# Pairing a minibinder with the strands of a CARDB protein

A phenylalanine sits on one strand of this CARDB protein from Halogranum, offering a binder an aromatic ring to lean against and a stretch of backbone to pair with.

The target sequence: MTAEVKVSEFDYGESDDGKLRVTATVRNETDEPTTVTLIANVTAGKGEKKQELDRSERFEIDDGSSADASFTFDVPYTRFERNGSLDLEVHSERQ

The starting minibinder, 64 residues long: QRFRLPRERGYRVIIEVLRPVIAEEADGRRRRYRLIRIIIEDSSGRRVILYYLHRNGEPIRLDV

Backbone model:
């Protein structure tokens, strides 16, 4: 496969306030500096009480380097842990 | 907990917390683990699917 920008590592857990906190590391494996938008979509719960939230962050990553992103979602961690999903999507803009 | 993705391309990563499983550990205790499915999609739409068990500490990757 060709070199790309990708999620190399992620973590989720409970914040101090009992909410869902997500961290991700995005690695730029291309040979040029790249502007990245990382989109995180979270669902928690079922049916009519299902929560769907999204957050995004835009940042630049030098060639061969990585950057960390951190999101806290206003959703109880226990709700996510019982019945949740997380969708991380990387969009890049190269020169 | 922290998940270290393999060398597959991670253009889109989907993490789903599935129903828990009960597994017996080497010490004879039965413990409840979260079953986590990770779907890694490259820019061409190809998918790699990984399963992990997680309770405390490092998630355990399952061979499927």
């Amino acid at each position: 496969m060709t070199a790309e920008v990708k999620v190399s590592e992620f973590d989720y857990g409970e914040s101090d306030d009992g909410k869902l906190r997500v961290t991700a590391t995005v690695r730029n494996e291309t040979d040029e500096p790249t502007t990245v938008t990382l989109i995180a979509n979270v669902t928690a719960g079922k049916g009519e009480k299902k929560q769907e939230l999204d957050r995004s962050e835009r940042f630049e990553i030098d060639d061969g380097s990585s950057a960390d992103a951190s999101f806290t979602f206003d959703v109880p961690y226990t709700r996510f842990e019982r019945n949740g999903s997380l969708d991380l999507e990387v969009h890049s803009e190269r020169q | 907990q922290r998940f270290r993705l393999p060398r597959e391309r991670g253009y889109r990563v989907i993490i789903e917390v599935l129903r828990p499983v009960i597994a017996e550990e080497a010490d004879g205790r039965r413990r409840r683990y979260r079953l986590i499915r990770i779907i890694i999609e490259d820019s061409s739409g190809r998918r790699v699917i990984l399963y992990y068990l997680h309770r405390n500490g490092e998630p355990i990757r399952l061979d499927v």

Every structure here, and every gain, loss or tie, is a computed estimate rather than a measurement. Each candidate makes substitutions in the working design, the best so far. Target residues are labelled as such, like that phenylalanine, target F10; all others belong to the binder.

## The first two strands and nearby loops

The first candidate combines F to I at position 3, V to D at position 17 and D to E at position 42. It ranks far lower. Loop residue F3 originally rests against target F10 and Y12, and first-strand V17 against target F80, while D42 has no lasting contact. A charge beside target F80 could be costly, but the complex cannot be modelled reliably, so the cause stays open.

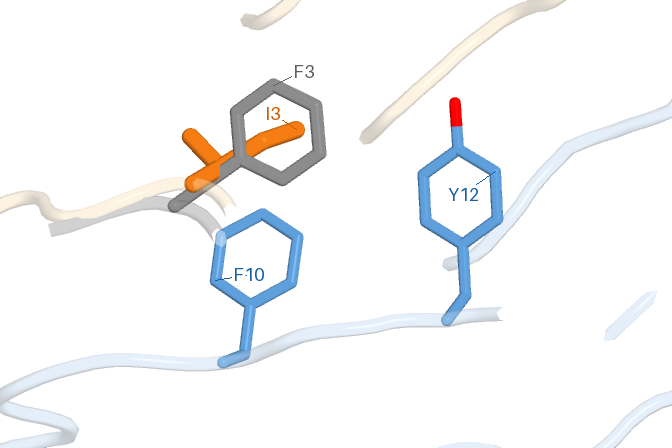
F to I at position 3 beside target F10 and Y12, with the old side chain gray, the new one orange and target residues blue. Only one of the repeated predictions is pictured each time, with dashes for its possible hydrogen bonds; only those that persist from model to model count as bonds in the text.

With I to M at position 36, predicted binding is essentially unchanged. The longer side chain reaches from the second strand to target Y12, which isoleucine only grazes. H54 gains a hydrogen bond to that tyrosine, while Q1 loses one to target D11.

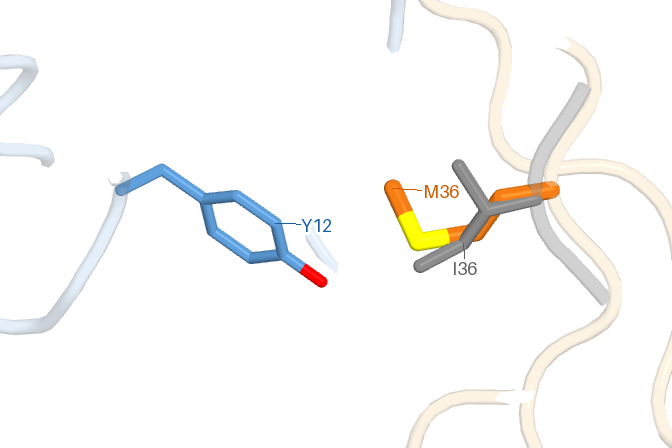
I to M at position 36, with target Y12.

V to H at position 17 also ranks about level. Histidine keeps valine's contact with target F80 and backbone bond to target G84, adding hydrogen bonds to target Y12 and E81. Contacts lost at Q1, F3 and L5 may offset these gains.

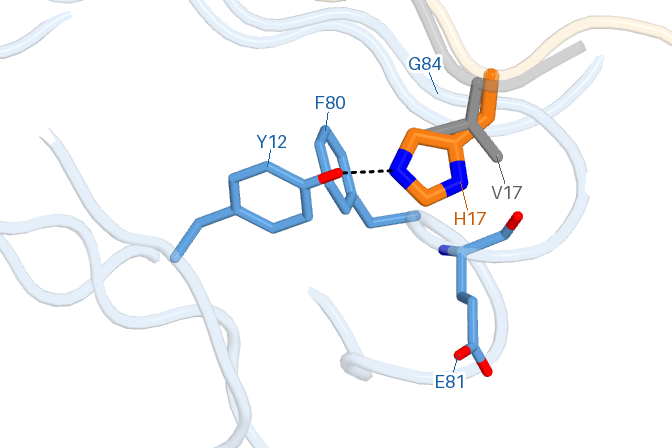
V to H at position 17 among target Y12, F80, E81 and G84.

S to R at position 43 is expected to make little difference. The loop serine hydrogen-bonds to target E4, whereas arginine, despite its complementary charge, merely brushes it. The start remains the working design.

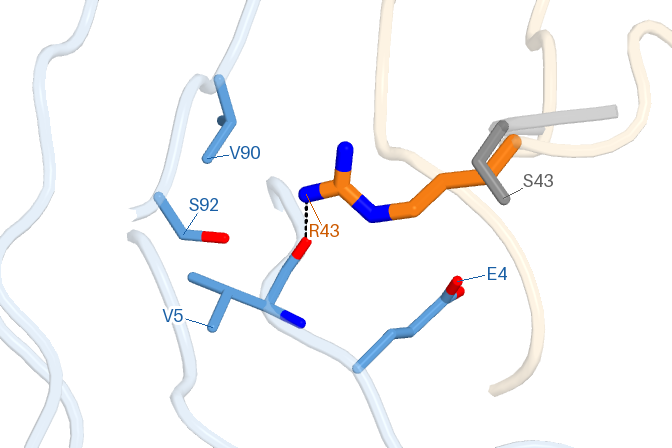
S to R at position 43 near target E4, V5, V90 and S92.

## The fourth strand and the surroundings of target Y12

P to G at position 59 is predicted to bind far better, and becomes the working design. Proline has no stable contact, and glycine only skims target E9, F10 and D11, but the binder settles differently. F3 releases target F10, while Y11 gains contacts with target K6 and V7. In this arrangement, I60 and L62 pair with the backbone of target F10 and S8, respectively. Removing proline's rigid ring may let the fourth strand fit more comfortably.

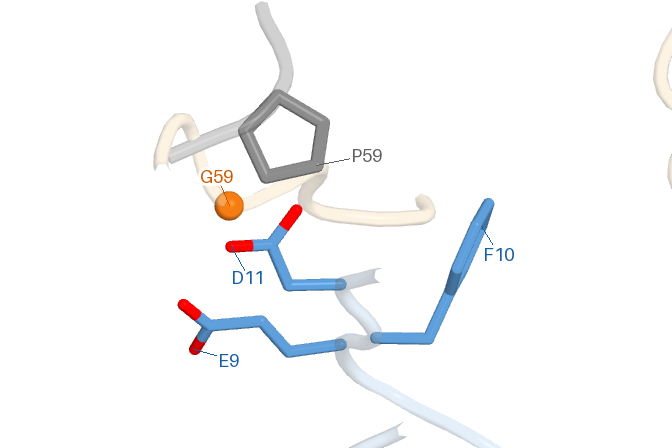
P to G at position 59 near target E9, F10 and D11, with the old binder overlaid on the new pose.

Together, E to P at position 8, I to K at position 36 and E to V at position 58 are predicted to diminish binding sharply. K36 trades packing against target Y12 for a hydrogen bond to it and a salt bridge with target E81, while the other positions lose faint contacts. The binder moves, and Y11 loses its packing against target V90, perhaps outweighing the new charge pair.

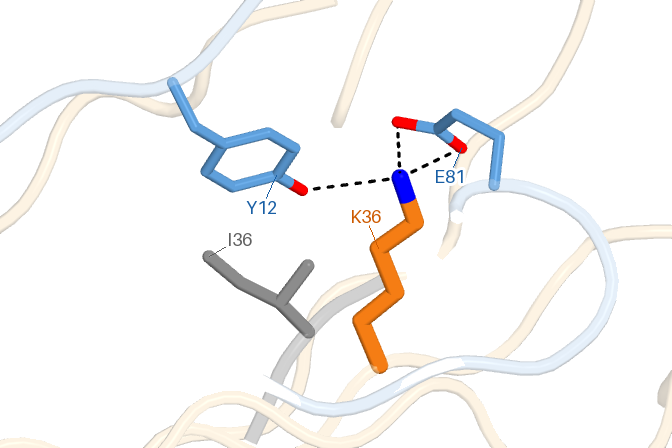
I to K at position 36, with target Y12 and E81.

The next candidate carries R to A at position 4, H to Y at position 54 and N to H at position 56, and ranks lower. Alanine gives up a salt bridge to target E93. On the third strand, Y54 still engages target D11 and Y12, but H56 in the adjoining loop loses asparagine's contacts with target E14 and Y77. Any of these changes could contribute.

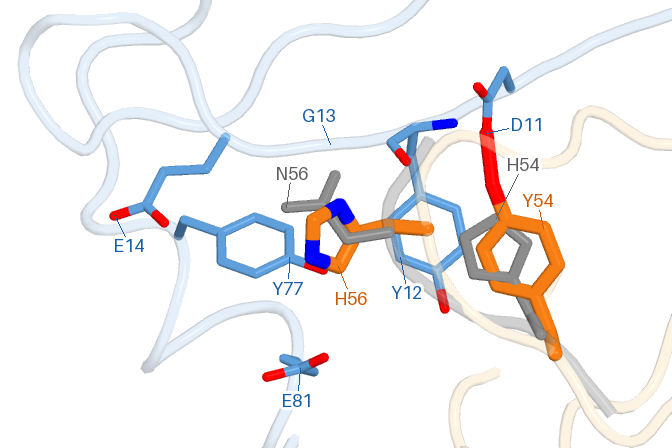
N to H at position 56 and H to Y at position 54, with target D11 through E14, Y77 and E81.

Predicted binding is reduced by R to L at position 9, V to M at position 13 and E to R at position 58. Positions 9 and 58 have little contact either way. Methionine reaches beyond target V7 to target F10 and L88, but the binder shifts and Y11 leaves target K6 and V7. Extra bulk mid-strand may be responsible.

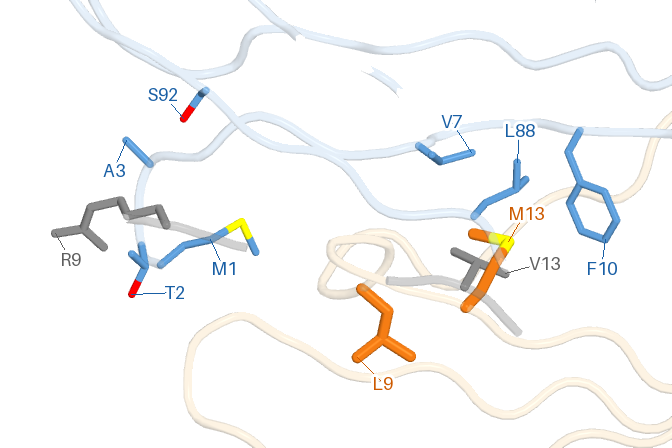
V to M at position 13 and R to L at position 9, with target residues including V7, F10 and L88.

## The tail, the early loop and the first strand

V to I at position 64 leaves predicted binding about the same. The terminal valine's contact with target K6 disappears, suggesting that it contributes little.

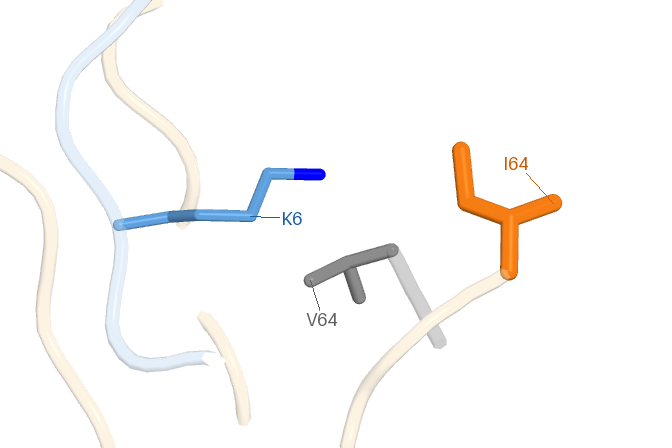
V to I at position 64 near target K6, with the old binder overlaid on the new pose.

E to Q at position 8 is expected neither to help nor to hurt. Removing this loop charge costs only a glancing contact with target H91.

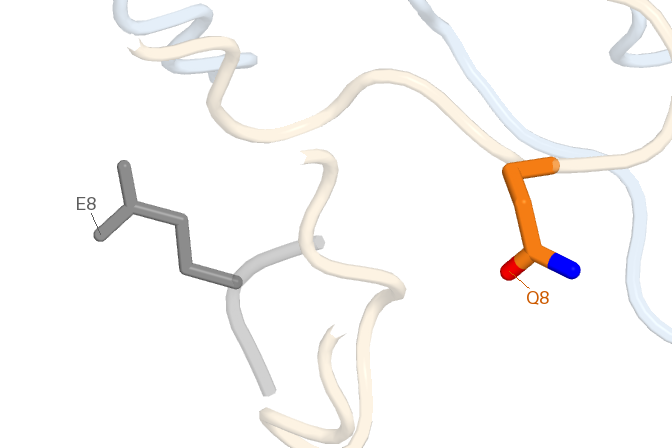
E to Q at position 8, with the old binder overlaid on the new pose and no target residue close enough to draw.

A candidate with Y to L at position 11, H to L at position 54 and L to Y at position 62 is predicted to bind far worse. L11 keeps the backbone bond to target V90 but loses the ring's packing across target E4, K6, V7 and V90. Leucine's side chain cannot replace H54's hydrogen bonds to target D11 and Y12, and Y62 abandons target V7, S8 and F10. With separate patches disrupted and the binder displaced, no single substitution can be blamed.

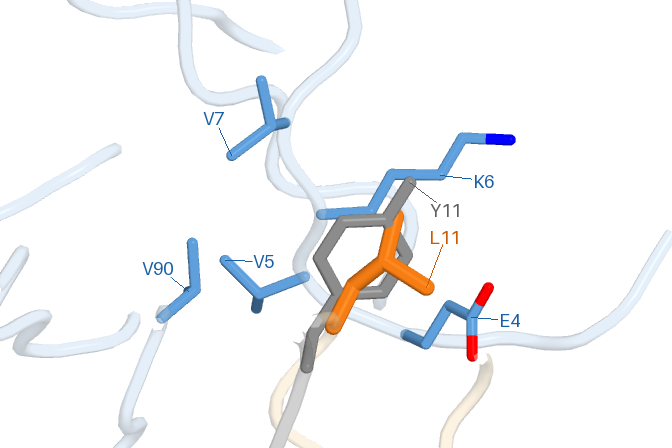
Y to L at position 11, with target E4 through V7 and V90.

V to W at position 13, I to Y at position 15 and L to Y at position 62 are expected to hurt greatly. The original side chains cover a hydrophobic patch including target V7, F10 and L86. Large rings plausibly overcrowd it, though no dependable arrangement emerges to confirm this.

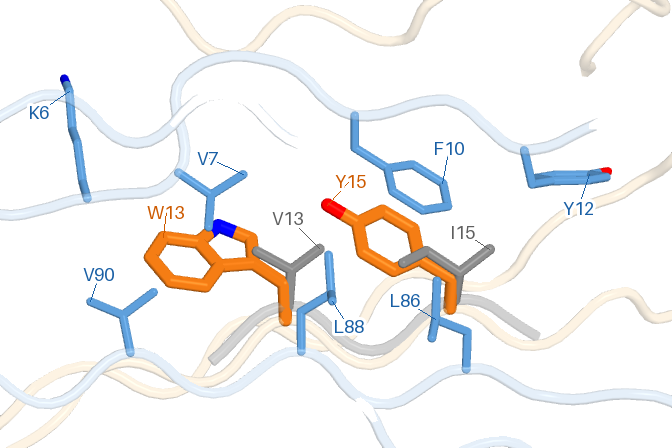
I to Y at position 15 and V to W at position 13, with target residues including V7, F10, L86 and L88.

Combining I to H at position 60, L to I at position 62 and V to Q at position 64 is predicted to diminish binding. These positions let go of target K6, V7, S8 and F10, including their backbone pairing. F3 returns to target F10 and Y11 leaves target K6 and V7, recalling the starting arrangement.

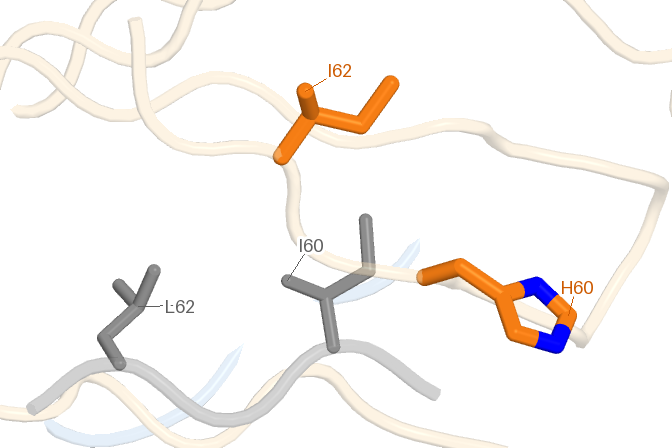
L to I at position 62 and I to H at position 60, with the old binder overlaid on the new pose and no target residue within drawing range.

With E to N at position 8, predicted binding holds roughly steady. The light touch on target H91 vanishes, as does R61's contact with target E9. The working design still differs from the start only by G59.

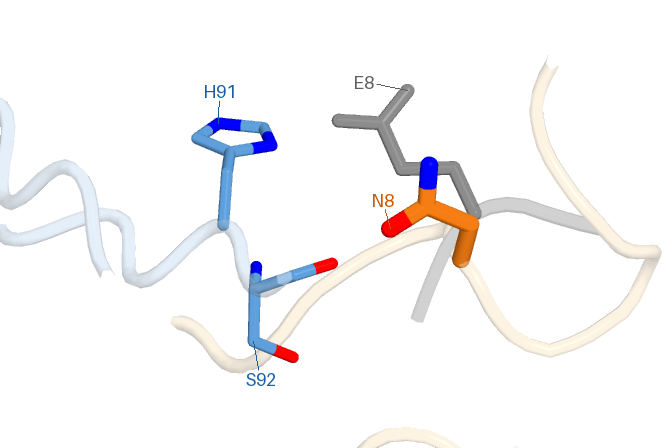
E to N at position 8 near target H91 and S92.

## The sheet facing target F10 and Y12

E to N at position 8, I to V at position 38 and G to R at position 59 are together predicted to boost binding, and all are carried forward. N8 makes no lasting contact, and the smaller V38 still meets target F10. Unlike glycine, R59 lies against that residue and hydrogen-bonds to its backbone, while I60 loses its own bond there. V13 and I15 also broaden their packing. Since N8 alone is neutral, the gain probably involves position 38, position 59 or both.

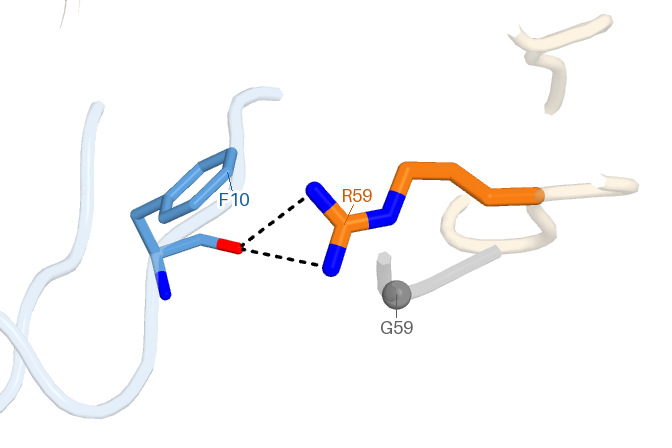
G to R at position 59 beside target F10, with the old binder overlaid on the new pose.

The candidate bearing F to H at position 3, H to D at position 54 and R to P at position 59 ranks lower. Position 3 stays disengaged. D54 loses target D11 and Y12, and proline surrenders arginine's hold on target F10. I60 regains its backbone bond as the binder shifts, apparently without compensating.

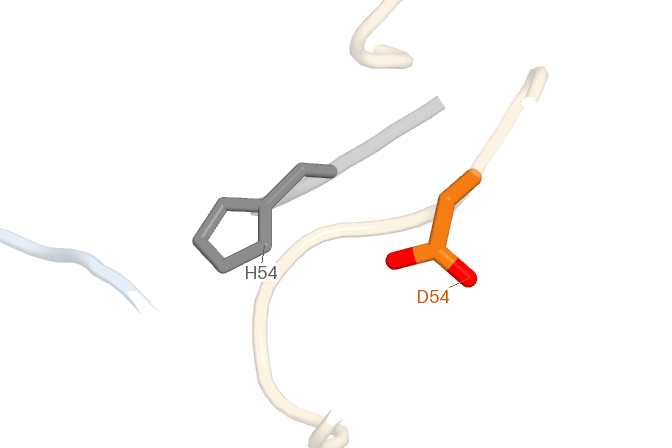
H to D at position 54, with the old binder overlaid on the new pose and no target residue near enough to show.

F to L at position 3, Y to F at position 11 and V to A at position 17 give a candidate predicted to bind worse. Position 3 again has no stable contact. F11, lacking the hydroxyl, loses target E4, and little A17 no longer reaches target F80. Either trimming could explain the decline.

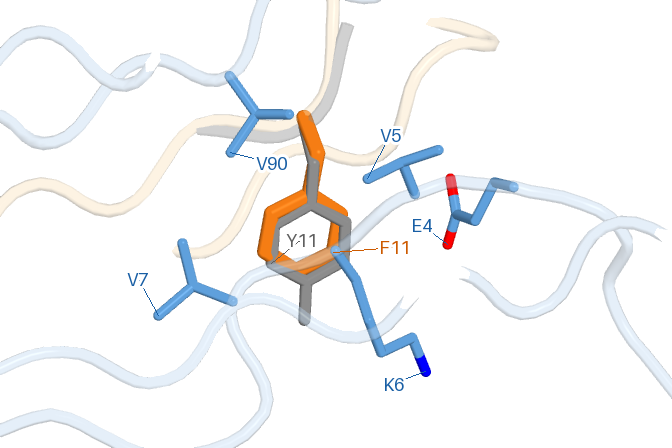
Y to F at position 11, with target E4 through V7 and V90.

On its own, H to I at position 54 greatly reduces predicted binding. The hydrogen bonds to target D11 and Y12 disappear, along with packing against that tyrosine. The binder shifts, and Y11 loses target E4, K6 and V7, suggesting that histidine's polar ring helps position the whole interface.

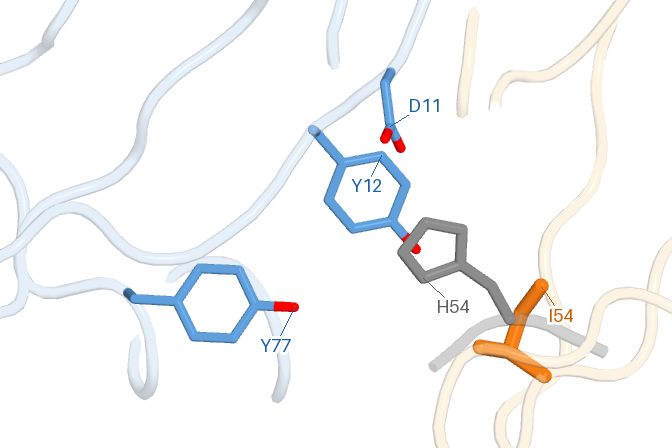
H to I at position 54, with target D11, Y12 and Y77.

## The whole interface

The best design overall carries N8, V38 and R59, and is predicted to bind far better than the start.

Its sequence: QRFRLPRNRGYRVIIEVLRPVIAEEADGRRRRYRLIRVIIEDSSGRRVILYYLHRNGERIRLDV

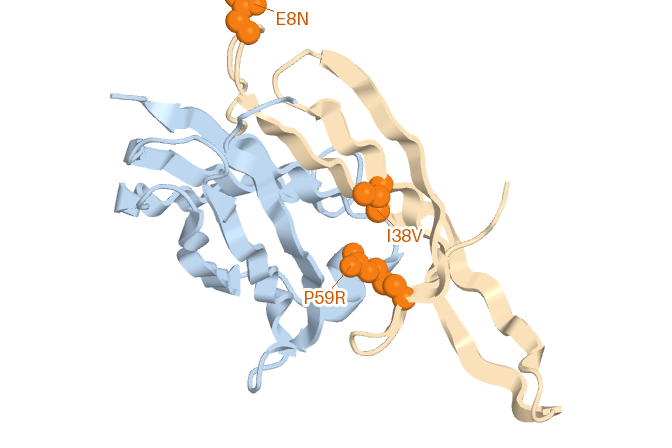
The final complex, with the target pale blue, the binder pale orange and side chains that differ from the start as orange spheres.

The predictions favor a first strand that pairs with the target backbone from G84 to V90. Along it, they favor tyrosine at position 11 and medium-sized hydrophobic side chains at 13, 15 and 17, covering target V7, F10, L86 and F80, although position 17 also tolerates histidine in the starting design. R12 and R34 supply salt bridges to target D87 and E81.

Across the sheet, the favored design places hydrophobic residues at 36 and 38 against target Y12 and F10, histidine at 54 between target D11 and Y12, and arginine at 59, where glycine also outranks proline. Positions 8, 43 and 64 tolerate the single substitutions tried.

The clearest things to avoid are proline at 59 and isoleucine at 54. Less directly, the combined substitutions argue against other replacements for H54, bulky rings at 13 and 15, and smaller side chains at 11 and 17.